A binder for this site on a histidine triad (HIT) family protein from Actinomycetes has to hold a surface made almost entirely of loops. Exposed backbone groups and charged side chains, which are comfortable in water, lie beside proline, valine and phenylalanine, which favor burial. The problem is to cover the nonpolar patches without stranding their polar neighbors. Every structure and outcome described here reflects how a predictive model sees the interface, and none comes from an experiment.

The target sequence is: MKHTPTRGCPFCGRIEAGDVEHTWHSTAGTVVAFTPHHPVVPGHLLFVPEVHVVDAADAPDVTALTMGRAAAYLAELGVDAHLIANVGPDADQTVFHLHIHLVPRVRGDGVTMPWTGQRREATA

The starting design, a 63-residue minibinder, is: SEEEFEELQFEAMRAYFRANGSDMSPEEFIEAFLADHPGVDREEFKEYMLETLEMYLERRARR

Predicted complex (target, then binder):
């Protein structure tokens, strides 16, 4: 499904300007990738559908396309990484246009996960 | 700047939901937010924010 770009959306703006590092077209839609303004590690990429959907729960078929593209890229890259979608402001989503983080990892790089350093006592 | 615009969009999103479904409609909230930020492009800010806020309100109403 084709969506009109959303005026004011930072990612629609980058896509319209061609300010992206990678582009993949398919009959299911277009996905781009680019480095975020403040990458957490070298190689941090955002995978973003051209169609404006707000988050990963908004249009699951678009999420599947976007995640699949990110996974295929990671398979070629051949490193350990996270593939993360933040959904909603309480999960620290900062731009409300679906994006999948690819975050390459090496041991000791200091990156933490939601479960790192949070230990709950075993409940009875 | 572009980064400042993004940060204001994010801050407005968090402020709306921290009020836990403020008595204001999304449009009323956005207008109040913009009144405190007169240098912001009103048309761009409003279009993006309304689409986003209305989607989340609709999703939460289904619970």
């Amino acid at each position: 499904m084709k969506h009109t770009p959303t005026r004011g959306c930072p990612f629609c703006g980058r896509i319209e300007a061609g300010d992206v590092e990678h582009t993949w077209h398919s009959t299911a839609g277009t996905v781009v990738a680019f480095t975020p303004h403040h990458p957490v590690v070298p190689g941090h990429l955002l995978f973003v559908p051209e169609v404006h959907v707000v988050d990963a729960a908004d249009a699951p078929d678009v999420t599947a396309l976007t995640m699949g593209r990110a996974a295929a890229y990671l398979a070629e890259l051949g490193v350990d990484a996270h593939l993360i979608a933040n959904v909603g402001p309480d999960a620290d989503q900062t731009v409300f246009h679906l994006h999948i983080h690819l975050v390459p990892r090496v041991r000791g790089d200091g990156v933490t996960m939601p479960w790192t350093g949070q230990r709950r006592e075993a409940t009875a | 700047s572009e980064e400042e615009f993004e940060e204001l969009q994010f801050e407005a999103m968090r402020a709306y939901f921290r009020a836990n479904g403020s008595d204001m409609s999304p449009e009323e909230f956005i207008e109040a937010f913009l009144a405190d930020h007169p240098g912001v492009d009103r048309e761009e800010f409003k279009e993006y924010m309304l689409e986003t806020l209305e989607m989340y309100l609709e999703r939460r109403a289904r619970r």

The binder meets the target with its first and third helices. Helix 1 lies across the target's Gly8, Pro10, Pro89 and Phe96, while helix 3 runs from the target's Arg7 past Phe96 to Val54 and Asp55. Each design is made from, and compared with, the best one so far, which I call the parent.

With Glu6→Gln, in helix 1, predicted affinity is essentially unchanged. Both side chains rest against the target's Pro10. They are nearly the same shape and the glutamate has no salt bridge to lose, so its charge seems to matter little here. The starting design remains the parent.

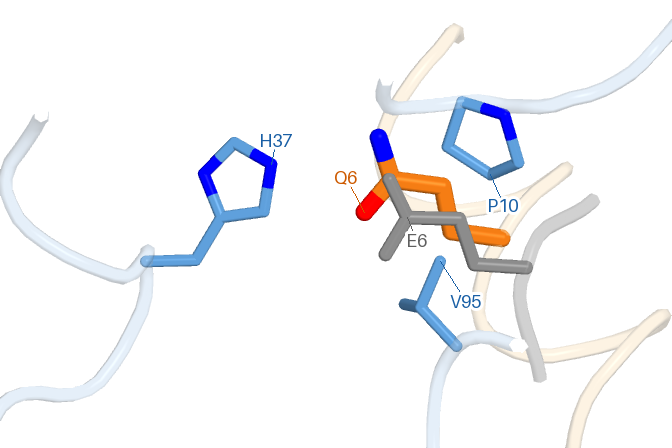
Glu6→Gln near the target's Pro10, His37 and Val95, with the old side chain in gray, the new one in orange and target residues in blue. Here and below, any dashes link polar atoms that lie close in one sampled model; the text goes by what most predictions agree on, which may be fewer bonds.

Glu44→Ala, in helix 3, is predicted to stabilize the complex. The glutamate lies against the target's Arg7 and Gly8 without forming a salt bridge. Alanine keeps only the Arg7 contact, and the binder's Phe10 also loses touch with the target's Gln93, so added contact cannot explain the gain. Perhaps it helps to remove a carboxylate that is partly shielded from water and poorly compensated; alanine also favors a helix. Ala44 is carried forward.

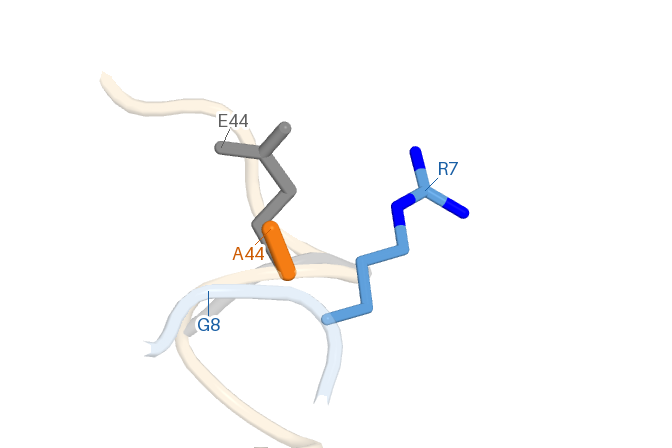
Glu44→Ala beside the target's Arg7 and Gly8.

The design carrying Phe10→Leu is expected to be a stronger binder. This helix 1 position touches the target's Thr94 with either side chain. What changes is on helix 3, where Glu47 now reaches the target's Thr6 and Tyr48 reaches its His52. My inference is that the smaller hydrophobe lets the binder settle more closely against the loops. This becomes the parent.

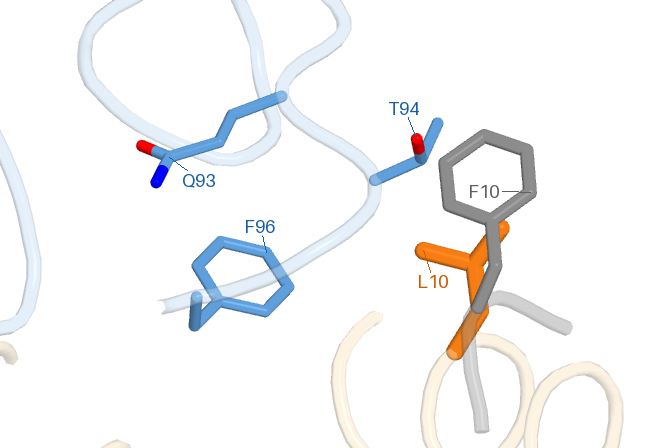
Phe10→Leu with the target's Gln93, Thr94 and Phe96.

Glu47→Arg gives a far lower predicted affinity. In the parent, this helix 3 glutamate lies along the target's Thr6 and Arg7 and hydrogen-bonds to the Arg7 backbone. Arginine finds no lasting contact, and the neighboring Tyr48 comes away from the target's Thr6. A carboxylate can accept a hydrogen bond from a backbone NH, whereas a guanidinium cannot and also brings positive charge close to the target's own arginine. Either effect could contribute, and Glu47 stays.

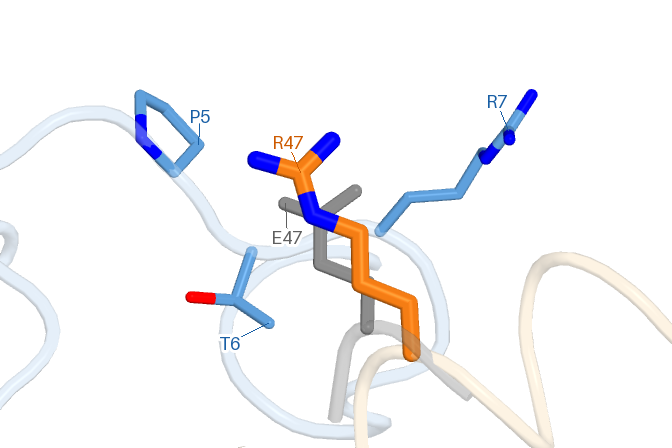
Glu47→Arg alongside the target's Pro5, Thr6 and Arg7.

One residue along, Tyr48→Arg is predicted to destabilize the complex severely. The tyrosine nestles among the target's Thr6, Gly8, Cys9, Pro10, His52 and Phe96, and hydrogen-bonds to the Phe96 backbone. With arginine the model cannot place the binder reliably, so there are no new contacts to read. A flexible, charged chain is presumably a poor replacement for a rigid phenol in such an enclosed spot. The substitution is dropped.

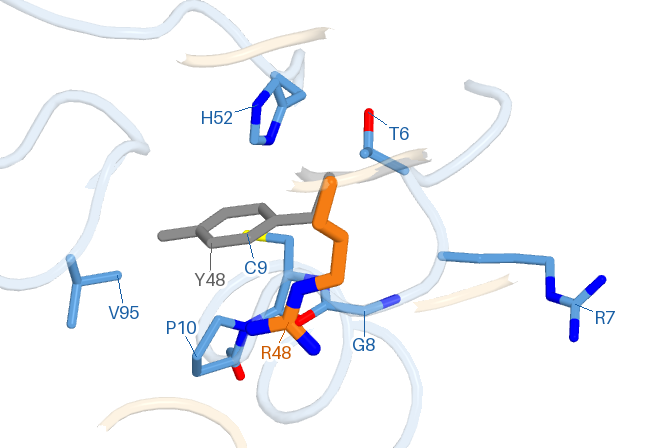
Tyr48→Arg, laid onto the parent's pose, among the target's Thr6, Arg7, Gly8, Cys9, Pro10, His52 and Val95.

Glu43→Tyr, early in helix 3, is expected to make a weaker binder. The glutamate forms a salt bridge with the target's Arg7, which the tyrosine only grazes, and the bridge from the binder's Asp41 to that arginine disappears too. An aromatic ring can stack on a guanidinium, but here acidic partners appear to serve Arg7 better. The parent is retained.

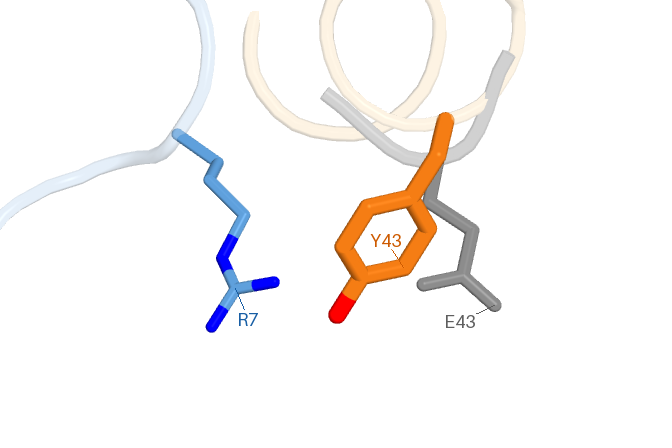
Glu43→Tyr next to the target's Arg7.

Phe5→Met neither raises nor lowers predicted affinity appreciably. The phenylalanine, near the start of helix 1, touches the target's Gly8, while methionine makes no persistent contact. This peripheral packing therefore seems to be worth little. With nothing gained, Phe5 remains.

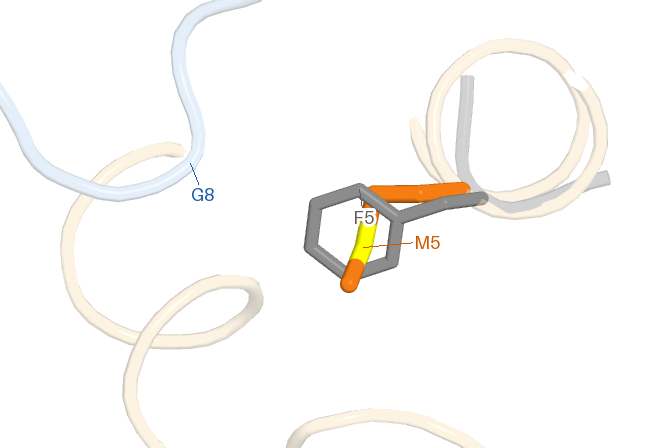
Phe5→Met near the target's Gly8.

Predicted affinity is higher with Glu51→Ile. The helix 3 glutamate hydrogen-bonds to the target's Thr6; isoleucine gives up that bond and instead packs against Thr6 and His3. A hydrogen bond near solvent often yields little, since water supplies the same thing, and covering the nonpolar parts of these residues is plausibly the better trade. Ile51 joins the parent.

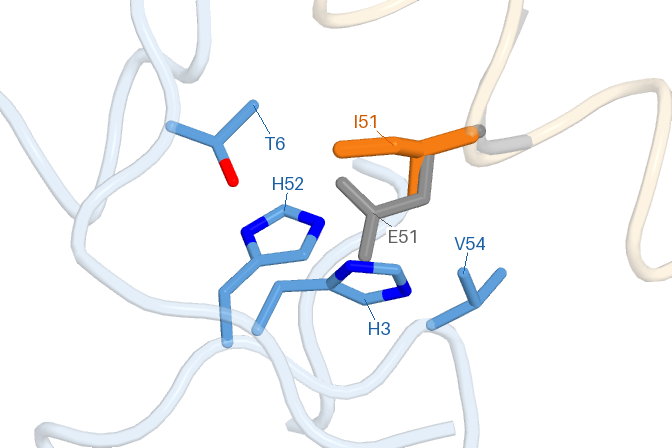
Glu51→Ile with the target's His3, Thr6, His52 and Val54.

Glu6→Gln, made on this new parent, is predicted to destabilize the complex. The contact with the target's Pro10 persists. Elsewhere, the binder's Tyr48 gains a backbone-to-backbone hydrogen bond with the target's Arg7, and Ile51 loses the target's His3. These shifts do not clearly explain why a previously neutral substitution now carries a cost. Glu6 is kept.

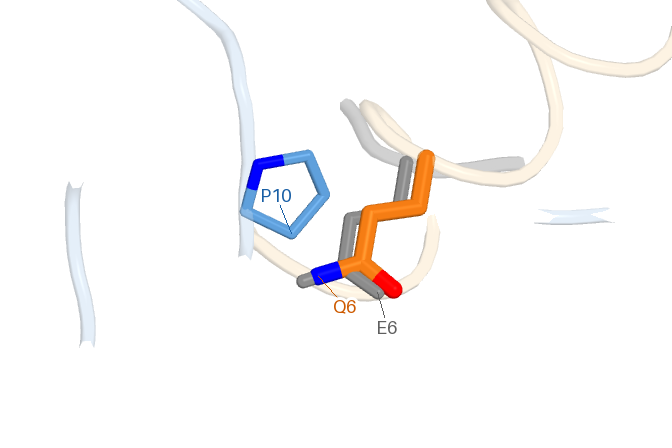
Glu6→Gln against the target's Pro10.

Met13→Val + Asn20→Gly is expected to yield a stronger binder. Valine, in helix 1, covers the target's Pro89 and Phe96 as methionine does. The binder's Leu10 now reaches Phe96 as well and its Tyr56 packs against the target's Asp55, although Ile51 slips off the target's His3. Position 20 is in a binder loop and has no stable target contact with either residue. A compact valine may permit closer packing, and glycine may ease the turn, but their contributions cannot be separated. Both are carried forward.

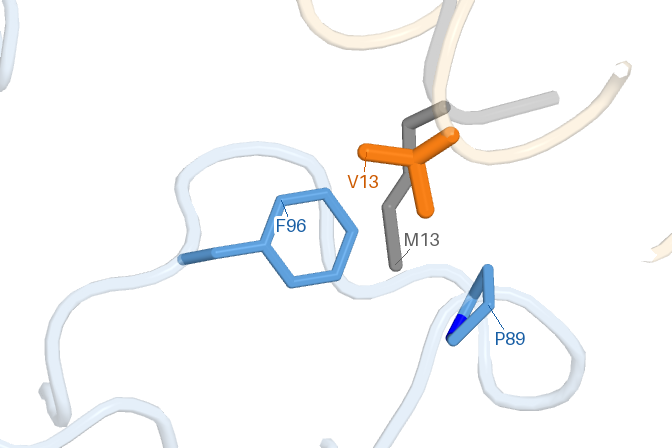
Met13→Val over the target's Pro89 and Phe96.

Arg59→His, toward the end of helix 3, lowers predicted affinity sharply. The arginine forms a salt bridge with the target's Asp55 and leans on its Ala57. With histidine, the model finds no convincing bound arrangement. Being shorter and mostly uncharged at neutral pH, histidine probably cannot maintain the ion pair. The parent is unchanged.

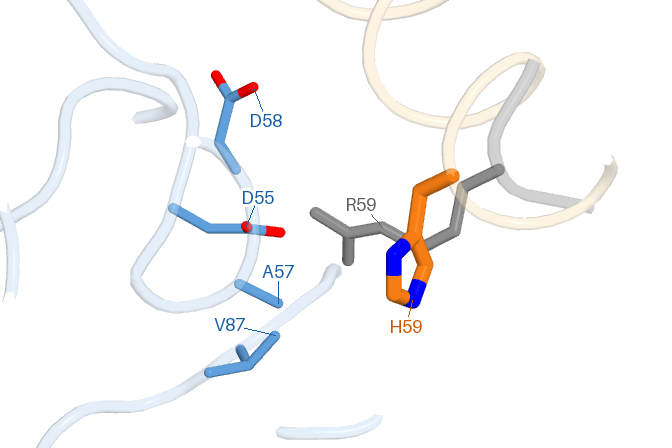
Arg59→His, superimposed on the parent's pose, with the target's Asp55, Ala57, Asp58 and Val87.

Arg59→Trp is expected to give a much weaker binder, again with no dependable placement on the target. Tryptophan offers ample surface, but no charge to answer the target's Asp55. Together with histidine, it suggests that this acidic patch needs a long, positively charged side chain and that ring packing does not compensate. Arg59 stays.

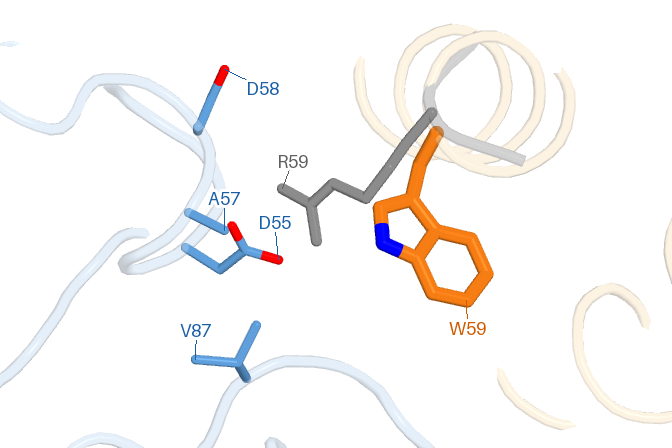
Arg59→Trp, superimposed on the parent's pose, facing the target's Asp55, Ala57, Asp58 and Val87.

Glu47→Trp + Tyr56→Glu is predicted to destabilize the complex greatly, and the binder's position becomes uncertain. The first substitution removes the carboxylate that bonds to the target's Arg7 backbone. The second removes a helix 3 ring that lies against the target's Val54, Asp55, Gly88, Pro89 and Phe96 and hydrogen-bonds to Asp55, Gln93 and the Gly88 backbone. It also puts an acid beside the target's Asp55. Either could be damaging, and this design cannot apportion the loss. Neither is kept.

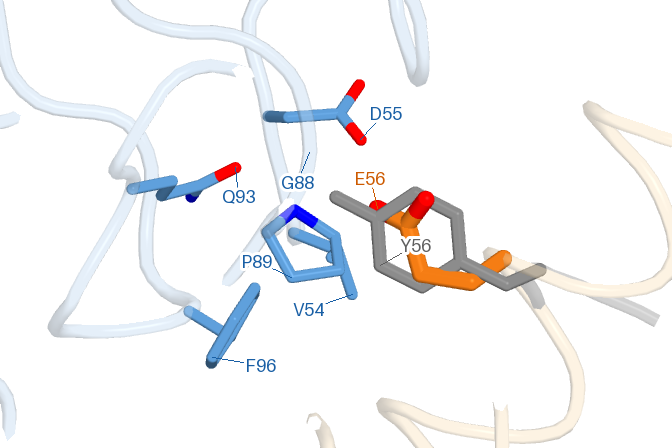
Tyr56→Glu among the target's Val54, Asp55, Gly88, Pro89, Gln93 and Phe96.

For Tyr48→Phe, predicted affinity is far lower. The ring packs against the same target residues as before, but without the hydroxyl the hydrogen bond to the target's Phe96 backbone is gone. Farther along the helix, Tyr56 loses its bond to the target's Gly88 and Met55 picks up the target's Asp58. The likeliest reading is that phenylalanine covers a backbone polar group while offering it no partner. Since arginine also fares badly, the position seems to need both ring and hydroxyl, and tyrosine is retained.

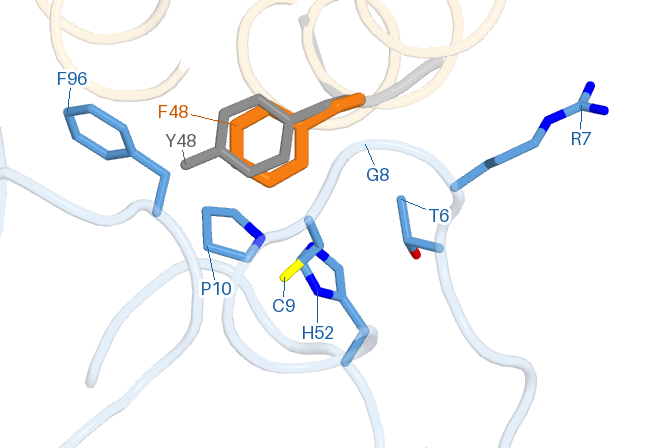
Tyr48→Phe surrounded by the target's Thr6, Arg7, Gly8, Cys9, Pro10, His52 and Phe96.

Glu6→Gln + Tyr56→Val leaves the predicted stability of the complex about where it is. Gln6 still touches the target's Pro10, but Val56 keeps only the target's Pro89 and makes none of the tyrosine's hydrogen bonds. The binder's Leu10 also leaves Phe96, and its Arg59 leaves Ala57. Against those losses, the binder's Met55 contacts the target's Asp58 and its Arg60 forms a salt bridge with the target's Asp90, which may compensate. A well-connected residue is thus not necessarily indispensable. The parent stands.

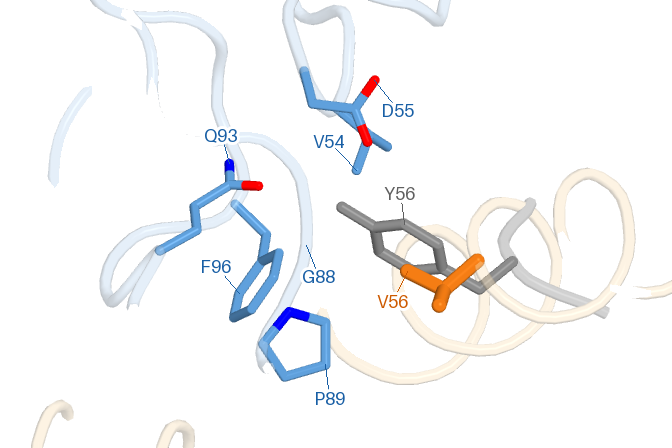
Tyr56→Val with the target's Val54, Asp55, Gly88, Pro89, Gln93 and Phe96.

Glu6→Gln alone, on the same parent, is expected to bind about as well as that parent does. Its contact with the target's Pro10 is unaltered. This makes it unlikely that glutamine masks a large penalty in the preceding pair, so valine at 56 appears to be tolerated in its own right. Glu6 remains.

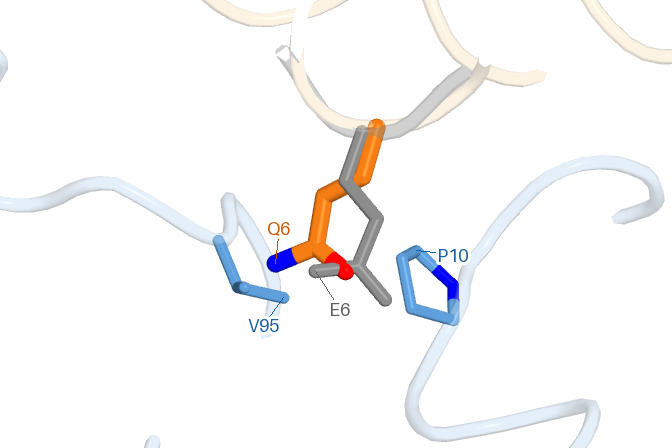
Glu6→Gln beside the target's Pro10 and Val95.

Val40→Leu + Met55→Leu is predicted to stabilize the complex. Leu55, in helix 3, keeps methionine's contact with the target's Val54 and adds Asp58. The binder's Arg60 gains a salt bridge to the target's Asp90, while Arg59 lets go of Ala57 but still pairs with Asp55. Position 40, in a binder loop, makes no consistent target contact before or after, so any effect is probably through the binder's own fold. The gain belongs to the pair, and both substitutions are kept.

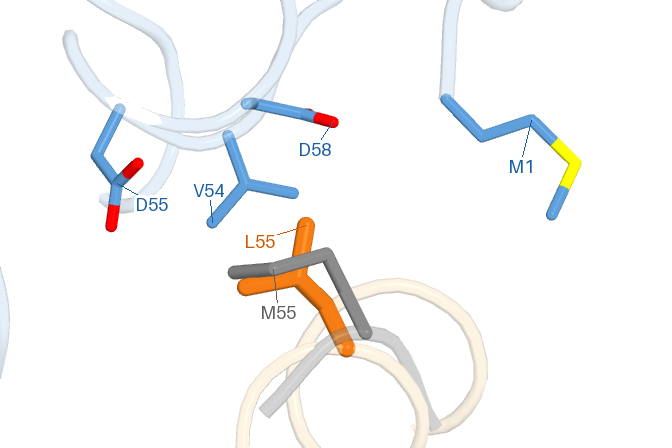
Met55→Leu near the target's Met1, Val54, Asp55 and Asp58.

That design is the best of the run. It combines Phe10→Leu + Met13→Val + Asn20→Gly + Val40→Leu + Glu44→Ala + Glu51→Ile + Met55→Leu, its interface is modeled with confidence, and its predicted affinity is far higher than that of the starting design.

Its sequence is: SEEEFEELQLEAVRAYFRAGGSDMSPEEFIEAFLADHPGLDREAFKEYMLITLELYLERRARR

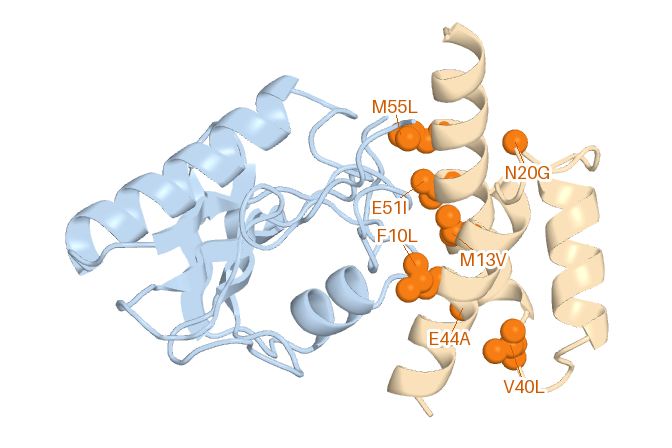
The final complex, with the target in pale blue, the binder in pale orange and side chains that differ from the start as orange spheres.

The predictions favor a binder anchored by specific polar interactions along helix 3. Position 48 wants tyrosine, with its ring against the target's Gly8, Cys9 and Pro10 and its hydroxyl on the Phe96 backbone. Glutamate at 47 suits the target's Arg7 backbone, acids at 41 and 43 suit that arginine's side chain, and arginine at 59 answers the target's Asp55.

Around these anchors, the predictions favor modest aliphatic side chains: alanine at 44, leucine at 10 by the target's Thr94 and Phe96, and isoleucine at 51 by its His3 and Thr6. Valine at 13 and leucine at 55 fit that pattern, though each is tested only in a pair. Position 56 accepts tyrosine or valine, methionine at 5 makes little difference, and glutamine at 6 brings no benefit. The changes to avoid are losing the ring or hydroxyl at 48, reversing the charge at 47, and exchanging the charged side chains at 43 or 59 for aromatic rings.